The target is an SRPBCC family protein from Paenibacillus.

Target sequence: MNISISIDIAAPKEMVFESYIRDSYVMEWSEFVVEYKFKEEEDRECIKRGVTYTRAEEYLGRFVDIQSEIMEYEPNRRVTVKGACEDWEVWTNFQLEQHEPGVMRVTLTHTREVVALWDRISSLVTRWVLRKQLKQELTRLKAFVERRYQNSLKPPEVPEPVEQAESGED

Starting nanobody, numbered sequentially like the target: QVQLQESGGGLVQAGGSLRLSCAASGSTFANLRVGWYRQAPGKQREFVAISSNGRGWVAGSVKGRFTISRDNAKNTVYLQMNSLEPEDTAVYYCNVKSGLFRYWGQGTQVTVSA

Computed backbone of the complex, before any changes:
Amino acid sequence: MNISISIDIAAPKEMVFESYIRDSYVMEWSEFVVEYKFKEEEDRECIKRGVTYTRAEEYLGRFVDIQSEIMEYEPNRRVTVKGACEDWEVWTNFQLEQHEPGVMRVTLTHTREVVALWDRISSLVTRWVLRKQLKQELTRLKAFVERRYQNSLKPPEVPEPVEQAESGED
Amino acid sequence: QVQLQESGGGLVQAGGSLRLSCAASGSTFANLRVGWYRQAPGKQREFVAISSNGRGWVAGSVKGRFTISRDNAKNTVYLQMNSLEPEDTAVYYCNVKSGLFRYWGQGTQVTVSA
């Protein structure tokens, strides 16, 4: 089964790619992702082919650990992740292309092996549901990245008399 | 637009209990996913518990000791922490996802002394 969804994001390619690959950002925009657990914490900051991690996801009160491995990695262009749990394996390809000046096109492709005839009969419903969920996740990524980009265009806050007063951060 | 306020943190001896509260204003928690996370000094923020769709789930490291519950009438989510250990010392944050964005509270300090 192969599902491919595209969306356009008005932001620089580096900002789009970083928002997809860094777990601290993914936890902000994703509906499903709860945490990434790396065996070696240094890998969190140095993503490359061969890095493995566990991606914990939650949906409707169900919690699943997805064993993940980076299979392909081209900075600011594409990444492919193999995800597996007990009974299934899925390959996720993220591709980033310039669509128009200032607009990046993200294409997310899920590839899952259909192993049995009964899986083929039920896969049309599963495909339709999964396509909707992926589209919603890409919409969340878009909203997050475009907000980050617009905020980066604001002038830095000028330190004025307010610098003598503590903010509410204490 | 959702505002969150955590409370119930403090100093407690090992083996003790605390109950954290997360209250929302500006929106209701009904049908929203609410989570508890914690961050110890020098460590990454880690998952603790989640309440979603009438169900609760806790991280394996706190299973059997921590329980998450929700009171929709008070628009509040609770984290009951029992059998506390010094390793549970951290700032505890709640969050909620509303619309396209995730909102975090300011956190409450929990300190567990030996």

All structures and binding effects described here are computed predictions rather than measurements.

## Variant 1

What does N53D+L100I, in CDR2 and CDR3, do to the starting design?

Result: Predicted binding is much weaker. Originally, the binder's Asn53 rests against target Leu60, and its Leu100 grazes target Thr139, Arg140 and Ala143. The variant cannot be placed reliably, but a negative charge may be unwelcome beside the leucine.

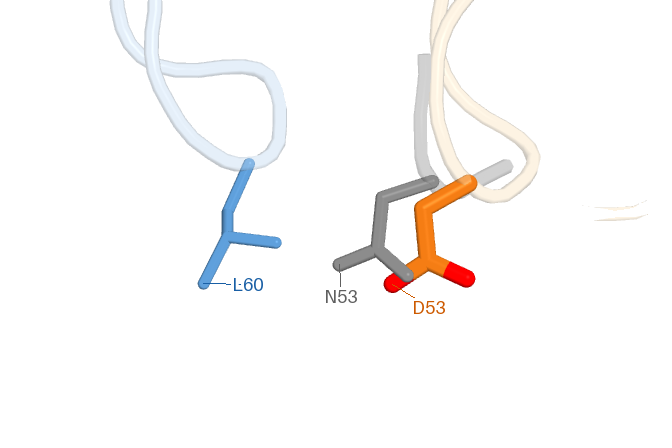
N53D near target Leu60, overlaid on the earlier pose, with the old side chain gray, the new one orange and target residues blue. Throughout, dashed lines are the polar contacts of just the one model drawn; a bond that most other predictions lack is treated as absent in the text.

## Variant 2

How does N53I+R102L, in the same loops, compare with the start?

Result: Expected affinity hardly changes. The pose shifts, leaving Ile53 just brushing target Gly61. Leu102 lies against target Glu28, giving up the arginine's hydrogen bonds to the Met27 and Ser30 backbone. New contacts from binder Gly99 and Leu100 to target Arg140 may compensate.

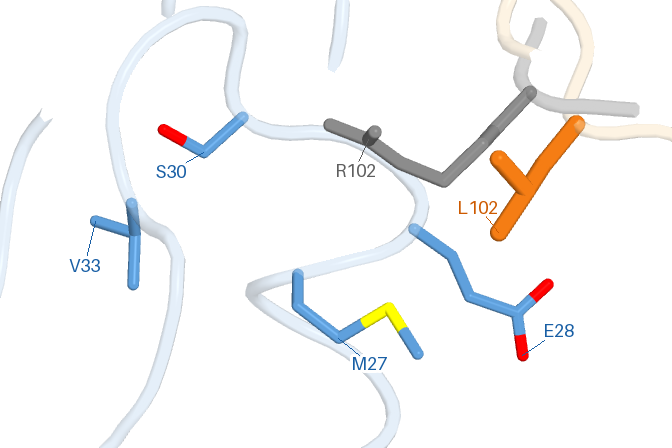
R102L with target Met27, Glu28, Ser30 and Val33.

## Variant 3

What follows from R33H+R102F, in CDR1 and CDR3?

Result: This is a far poorer predicted binder, with no dependable pose. Binder Arg33 had a salt bridge to target Glu58 and a hydrogen bond to the Glu31 backbone. Both it and Arg102 give way to rings, so neither swap can be blamed alone.

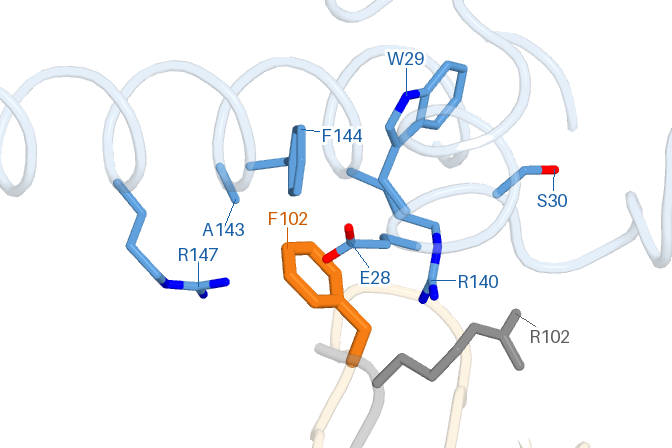
R102F with target Glu28, Trp29, Ser30 and Arg140.

## Variant 4

How does the CDR3 pair F101I+R102K fare?

Result: It is expected to reduce affinity, and its pose is uncertain. Isoleucine removes the ring that lay against target Ala143 and Arg147. Lysine keeps the positive charge, but may not reproduce arginine's hydrogen bonds to the target backbone.

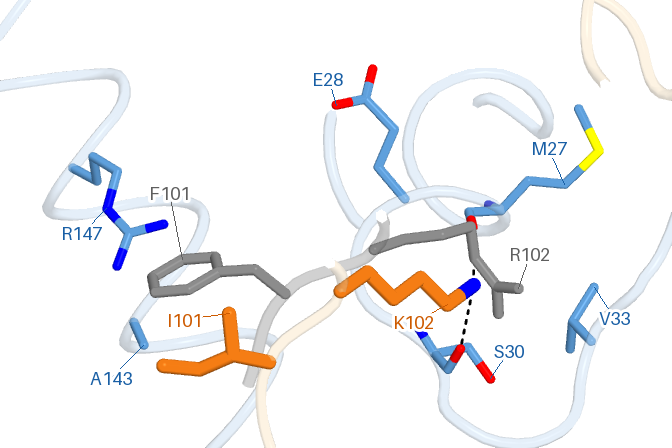
F101I+R102K with target Met27, Ser30, Ala143 and Arg147.

## Variant 5

What is the effect of W57R+R102V, in CDR2 and CDR3?

Result: Predicted binding is stronger, and this becomes the working design. Arg57 packs against target Phe63 as the tryptophan did, and adds a salt bridge to Asp65, despite the like charge of nearby Lys37. Val102 makes no lasting contact, and binder Trp104 loses its hydrogen bond to target Glu28. The salt bridge is a plausible source of the gain, though the swaps are not separated.

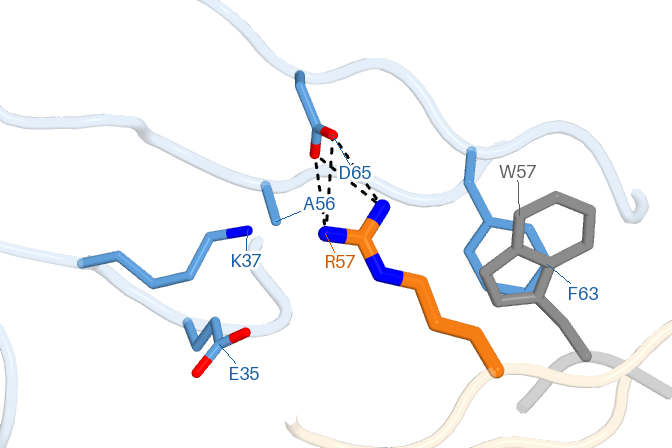
W57R with target Lys37, Phe63 and Asp65.

## Variant 6

What happens when the working design takes R33L+R57G, in CDR1 and CDR2?

Result: Expected affinity falls sharply, and no trustworthy pose emerges. The replaced arginines formed salt bridges with target Glu58 and Asp65, which neither leucine nor glycine can do. Glycine also has no side chain to cover target Phe63.

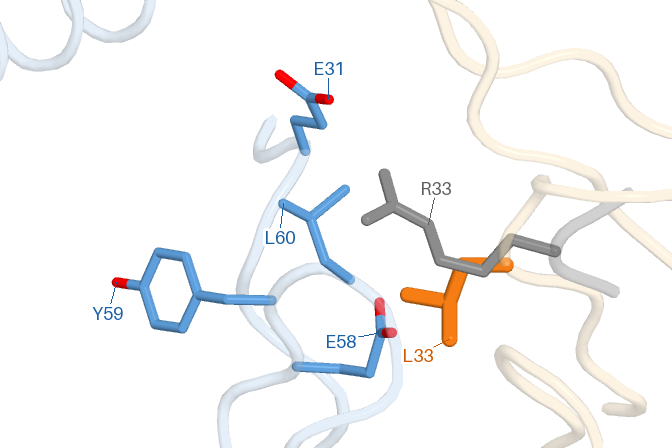
R33L overlaid on the earlier pose, with target Glu31, Glu58 and Leu60.

## Variant 7

How does I50R+F101I, in CDR2 and CDR3, turn out?

Result: The variant is a much poorer predicted binder and cannot be positioned with confidence. Binder Ile50 nestles against target Val34, Glu58 and Phe63, while Phe101 has no steady contact in the working design. A long, charged arginine probably fits badly into that largely hydrophobic patch.

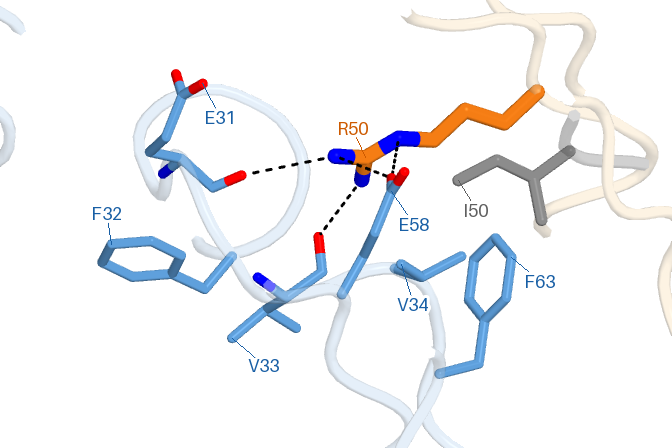
I50R with target Val34, Glu58 and Phe63.

## Variant 8

What does R57G+L100R, also in CDR2 and CDR3, do?

Result: Predicted binding is weaker, and the nanobody adopts a different pose. Gly57 only skims target Val34, while Arg100 lacks even the leucine's light touch on target Arg140. Losing the Phe63 and Asp65 contacts may matter, as in variant 6.

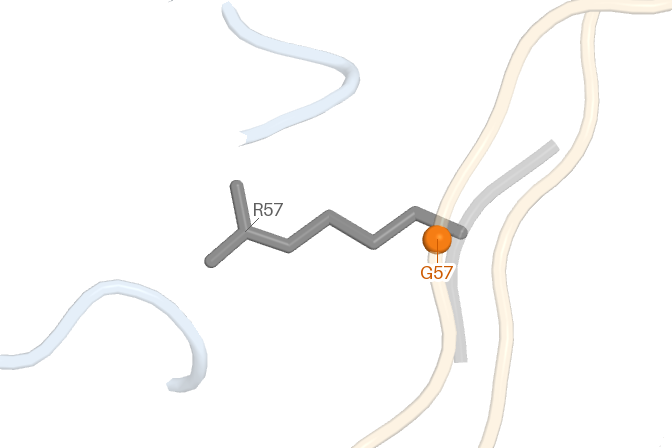
R57G, with the old binder overlaid on the new pose and no target residue near enough to draw.

## Variant 9

What comes of N53L+L100D, in those two loops?

Result: Predicted affinity stays about level, and the working design is retained. Leu53 still leans on target Leu60 but loses the asparagine's hydrogen bond to its backbone. Asp100 merely grazes target Arg140, forming no salt bridge despite the opposite charge. Framework Gln44 gains a hydrogen bond to target Glu45.

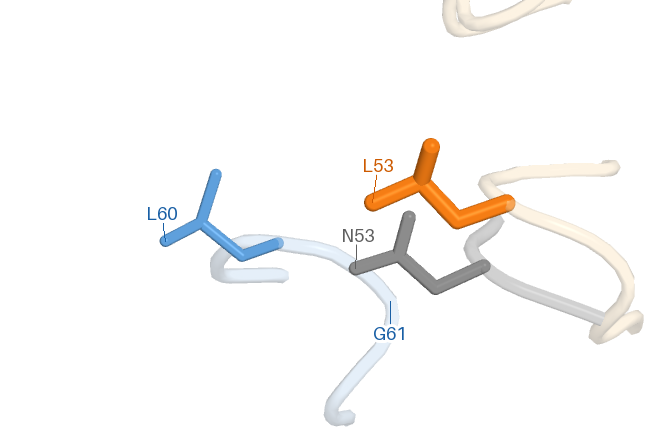
N53L with target Leu60 and Gly61.

## Variant 10

How does F29I+G99P, in CDR1 and CDR3, affect binding?

Result: The pair is expected to enhance affinity and joins the working design. Binder position 29 has no steady target contact before or after, and Pro99 keeps glycine's backbone hydrogen bond to target Arg140. Elsewhere, binder Arg33 now packs against target Glu31, while Gln44 and Trp104 gain hydrogen bonds to target Glu45 and the Glu28 backbone, respectively. Proline may steady the loop, but the swapped residues' own contacts do not explain the gain.

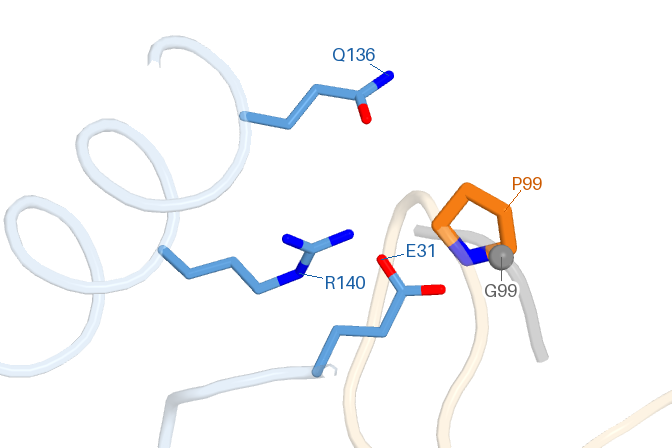
G99P with target Glu31, Gln136 and Arg140.

## Variant 11

What does R33N+N53D, in CDR1 and CDR2, do to this design?

Result: Predicted binding is far weaker. Asn33 keeps a hydrogen bond to target Glu58 but loses arginine's salt bridges to Glu31 and Glu58. Asp53 lets go of target Leu60, and binder Ile50 and Lys97 also shed contacts. Removing a positive charge while adding a negative one probably suits this acidic surface poorly.

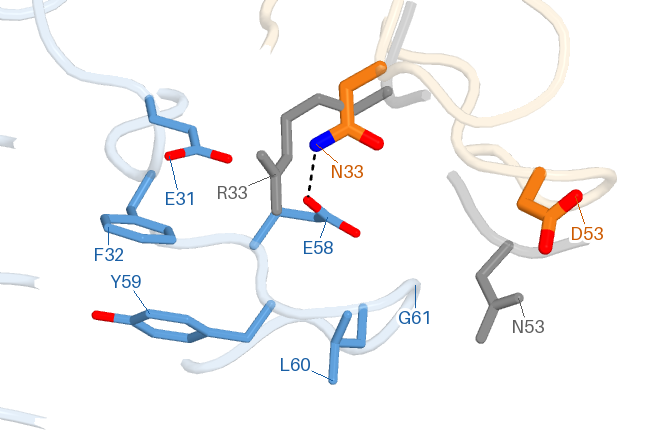
R33N+N53D with target Glu31, Glu58 and Leu60.

## Variant 12

And R33N+R55F, in the same loops?

Result: This too is expected to reduce affinity greatly. Asn33 again has only a hydrogen bond to target Glu58, while Phe55 lies against target Gly61 as the arginine did. Binder Ile50 loses its packing on target Glu58, and Asn53 its bond to the Leu60 backbone. The shared R33N swap is a suspect, although it is never tested alone.

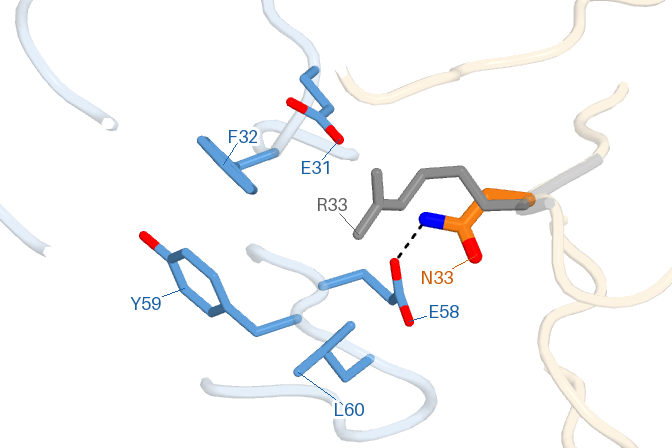
R33N with target Glu31, Glu58 and Leu60.

## Variant 13

How does R33P+G56T, again in CDR1 and CDR2, compare?

Result: It is a better predicted binder and becomes the working design. Pro33 packs against target Glu58 with no salt bridge, and Thr56, like the glycine, hardly touches target Phe63. Binder Lys97 trades its contacts with target Met27 and Ser30 for a hydrogen bond to the Glu31 backbone, and Val102 settles against target Glu28 and Trp29. Position 33 thus appears not to require a charge. Proline may help through loop shape, though threonine could contribute too.

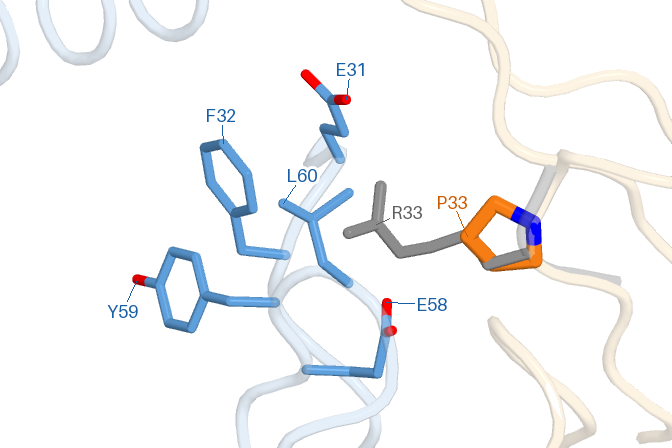
R33P with target Glu31, Glu58 and Leu60.

## Variant 14

What does the CDR3 pair L100F+F101P change?

Result: Predicted binding is essentially unchanged, so neither swap is kept. Phe100 packs against target Thr139 and Arg140, where leucine made only glancing contact, and Pro101 loses the phenylalanine's faint touch on Arg140. Binder Arg55 and Val102 lose packing against target Gly61 and Glu28, respectively, perhaps offsetting the gains.

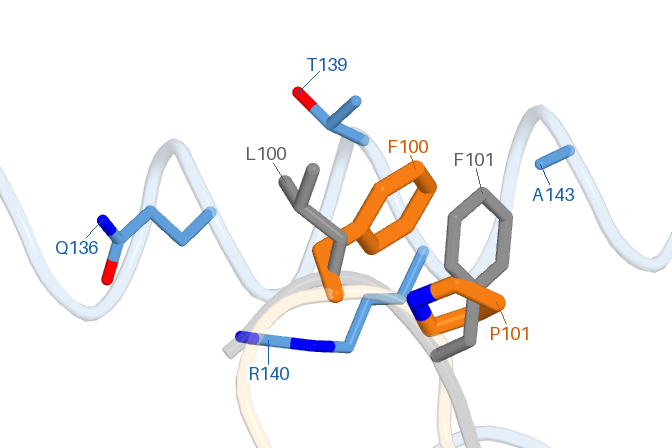
L100F+F101P with target Thr139, Arg140 and Ala143.

## Variant 15

What is the outcome of S98I+V102L, also in CDR3?

Result: Expected affinity is much the same, and the working design stands. Ile98 lacks the serine's backbone hydrogen bond to target Arg140, and Leu102 keeps contact with target Trp29 but not Glu28. New salt bridges, from binder Arg45 to target Glu28 and binder Arg57 to target Glu35, may balance these losses and others at target Leu60 and Gly61.

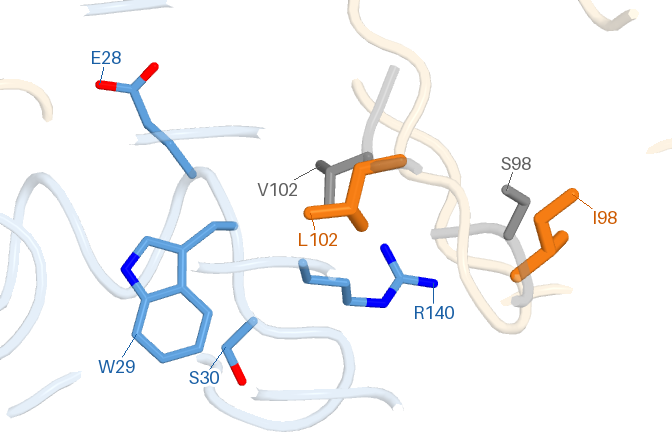
S98I+V102L with target Glu28, Trp29 and Arg140.

## Variant 16

What happens with K97F+P99Y in CDR3?

Result: Predicted binding is much weaker, in a different pose. Binder Lys97 had hydrogen-bonded to the backbone of target Glu31 and Val33, and Pro99 to target Arg140. Now Phe97 meets target Val129, Tyr99 lies against target Phe32, Tyr59, Leu130 and Leu134, and both bond through their backbone to target Gln133. These contacts apparently cannot make up for the original arrangement.

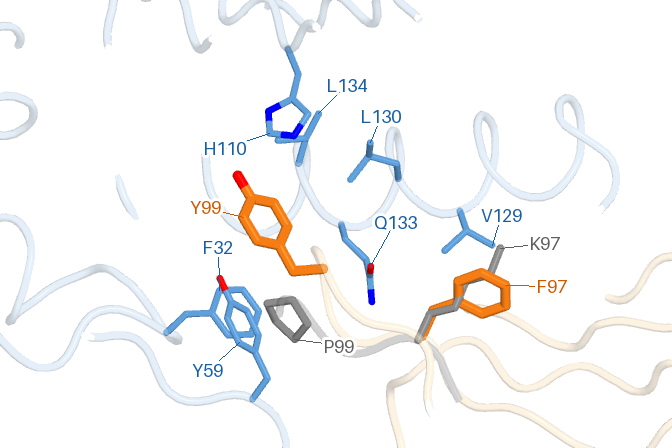
K97F+P99Y, with the old binder overlaid on the new pose, near target Phe32, Tyr59, Val129 and Gln133.

## What the predictions favor

The best design overall is variant 13, carrying F29I+R33P+G56T+W57R+G99P+R102V. It is a far better predicted binder than the start, with a moderately confident interface.

Final sequence: QVQLQESGGGLVQAGGSLRLSCAASGSTIANLPVGWYRQAPGKQREFVAISSNGRTRVAGSVKGRFTISRDNAKNTVYLQMNSLEPEDTAVYYCNVKSPLFVYWGQGTQVTVSA

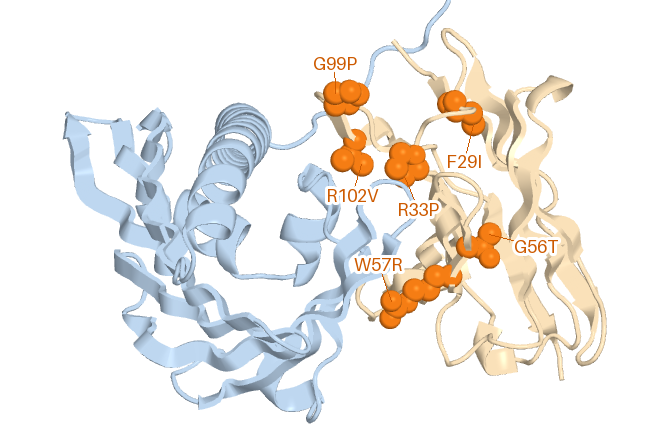
The final complex, with the target pale blue, the binder pale orange and side chains that differ from the start as orange spheres.

Because swaps come in pairs, preferences at single positions are inferences. The predictions favor hydrophobic binder residues, Phe47 and Ile50, over target Val34, with framework Tyr37 bonding to its backbone. Target Glu58 is met by compact Pro33 and a hydrogen bond from Ser52. Binder Arg57 suits target Phe63 and Asp65 by offering both packing and positive charge. Beside target Leu60, position 53 accepts an uncharged residue, whether polar or aliphatic.

In CDR3, the favored arrangement has Lys97 donating hydrogen bonds to the target's Glu31 and Val33 backbone, and the backbone of Ser98 and Pro99 engaging target Arg140. An aliphatic residue at 102 covers target Trp29, with Trp104 against neighboring Glu28. Position 100 tolerates varied side chains.

The predictions argue against variants with Asp53, Arg50, Gly57, histidine, leucine or asparagine at 33, phenylalanine or lysine at 102, or aromatic rings at both 97 and 99.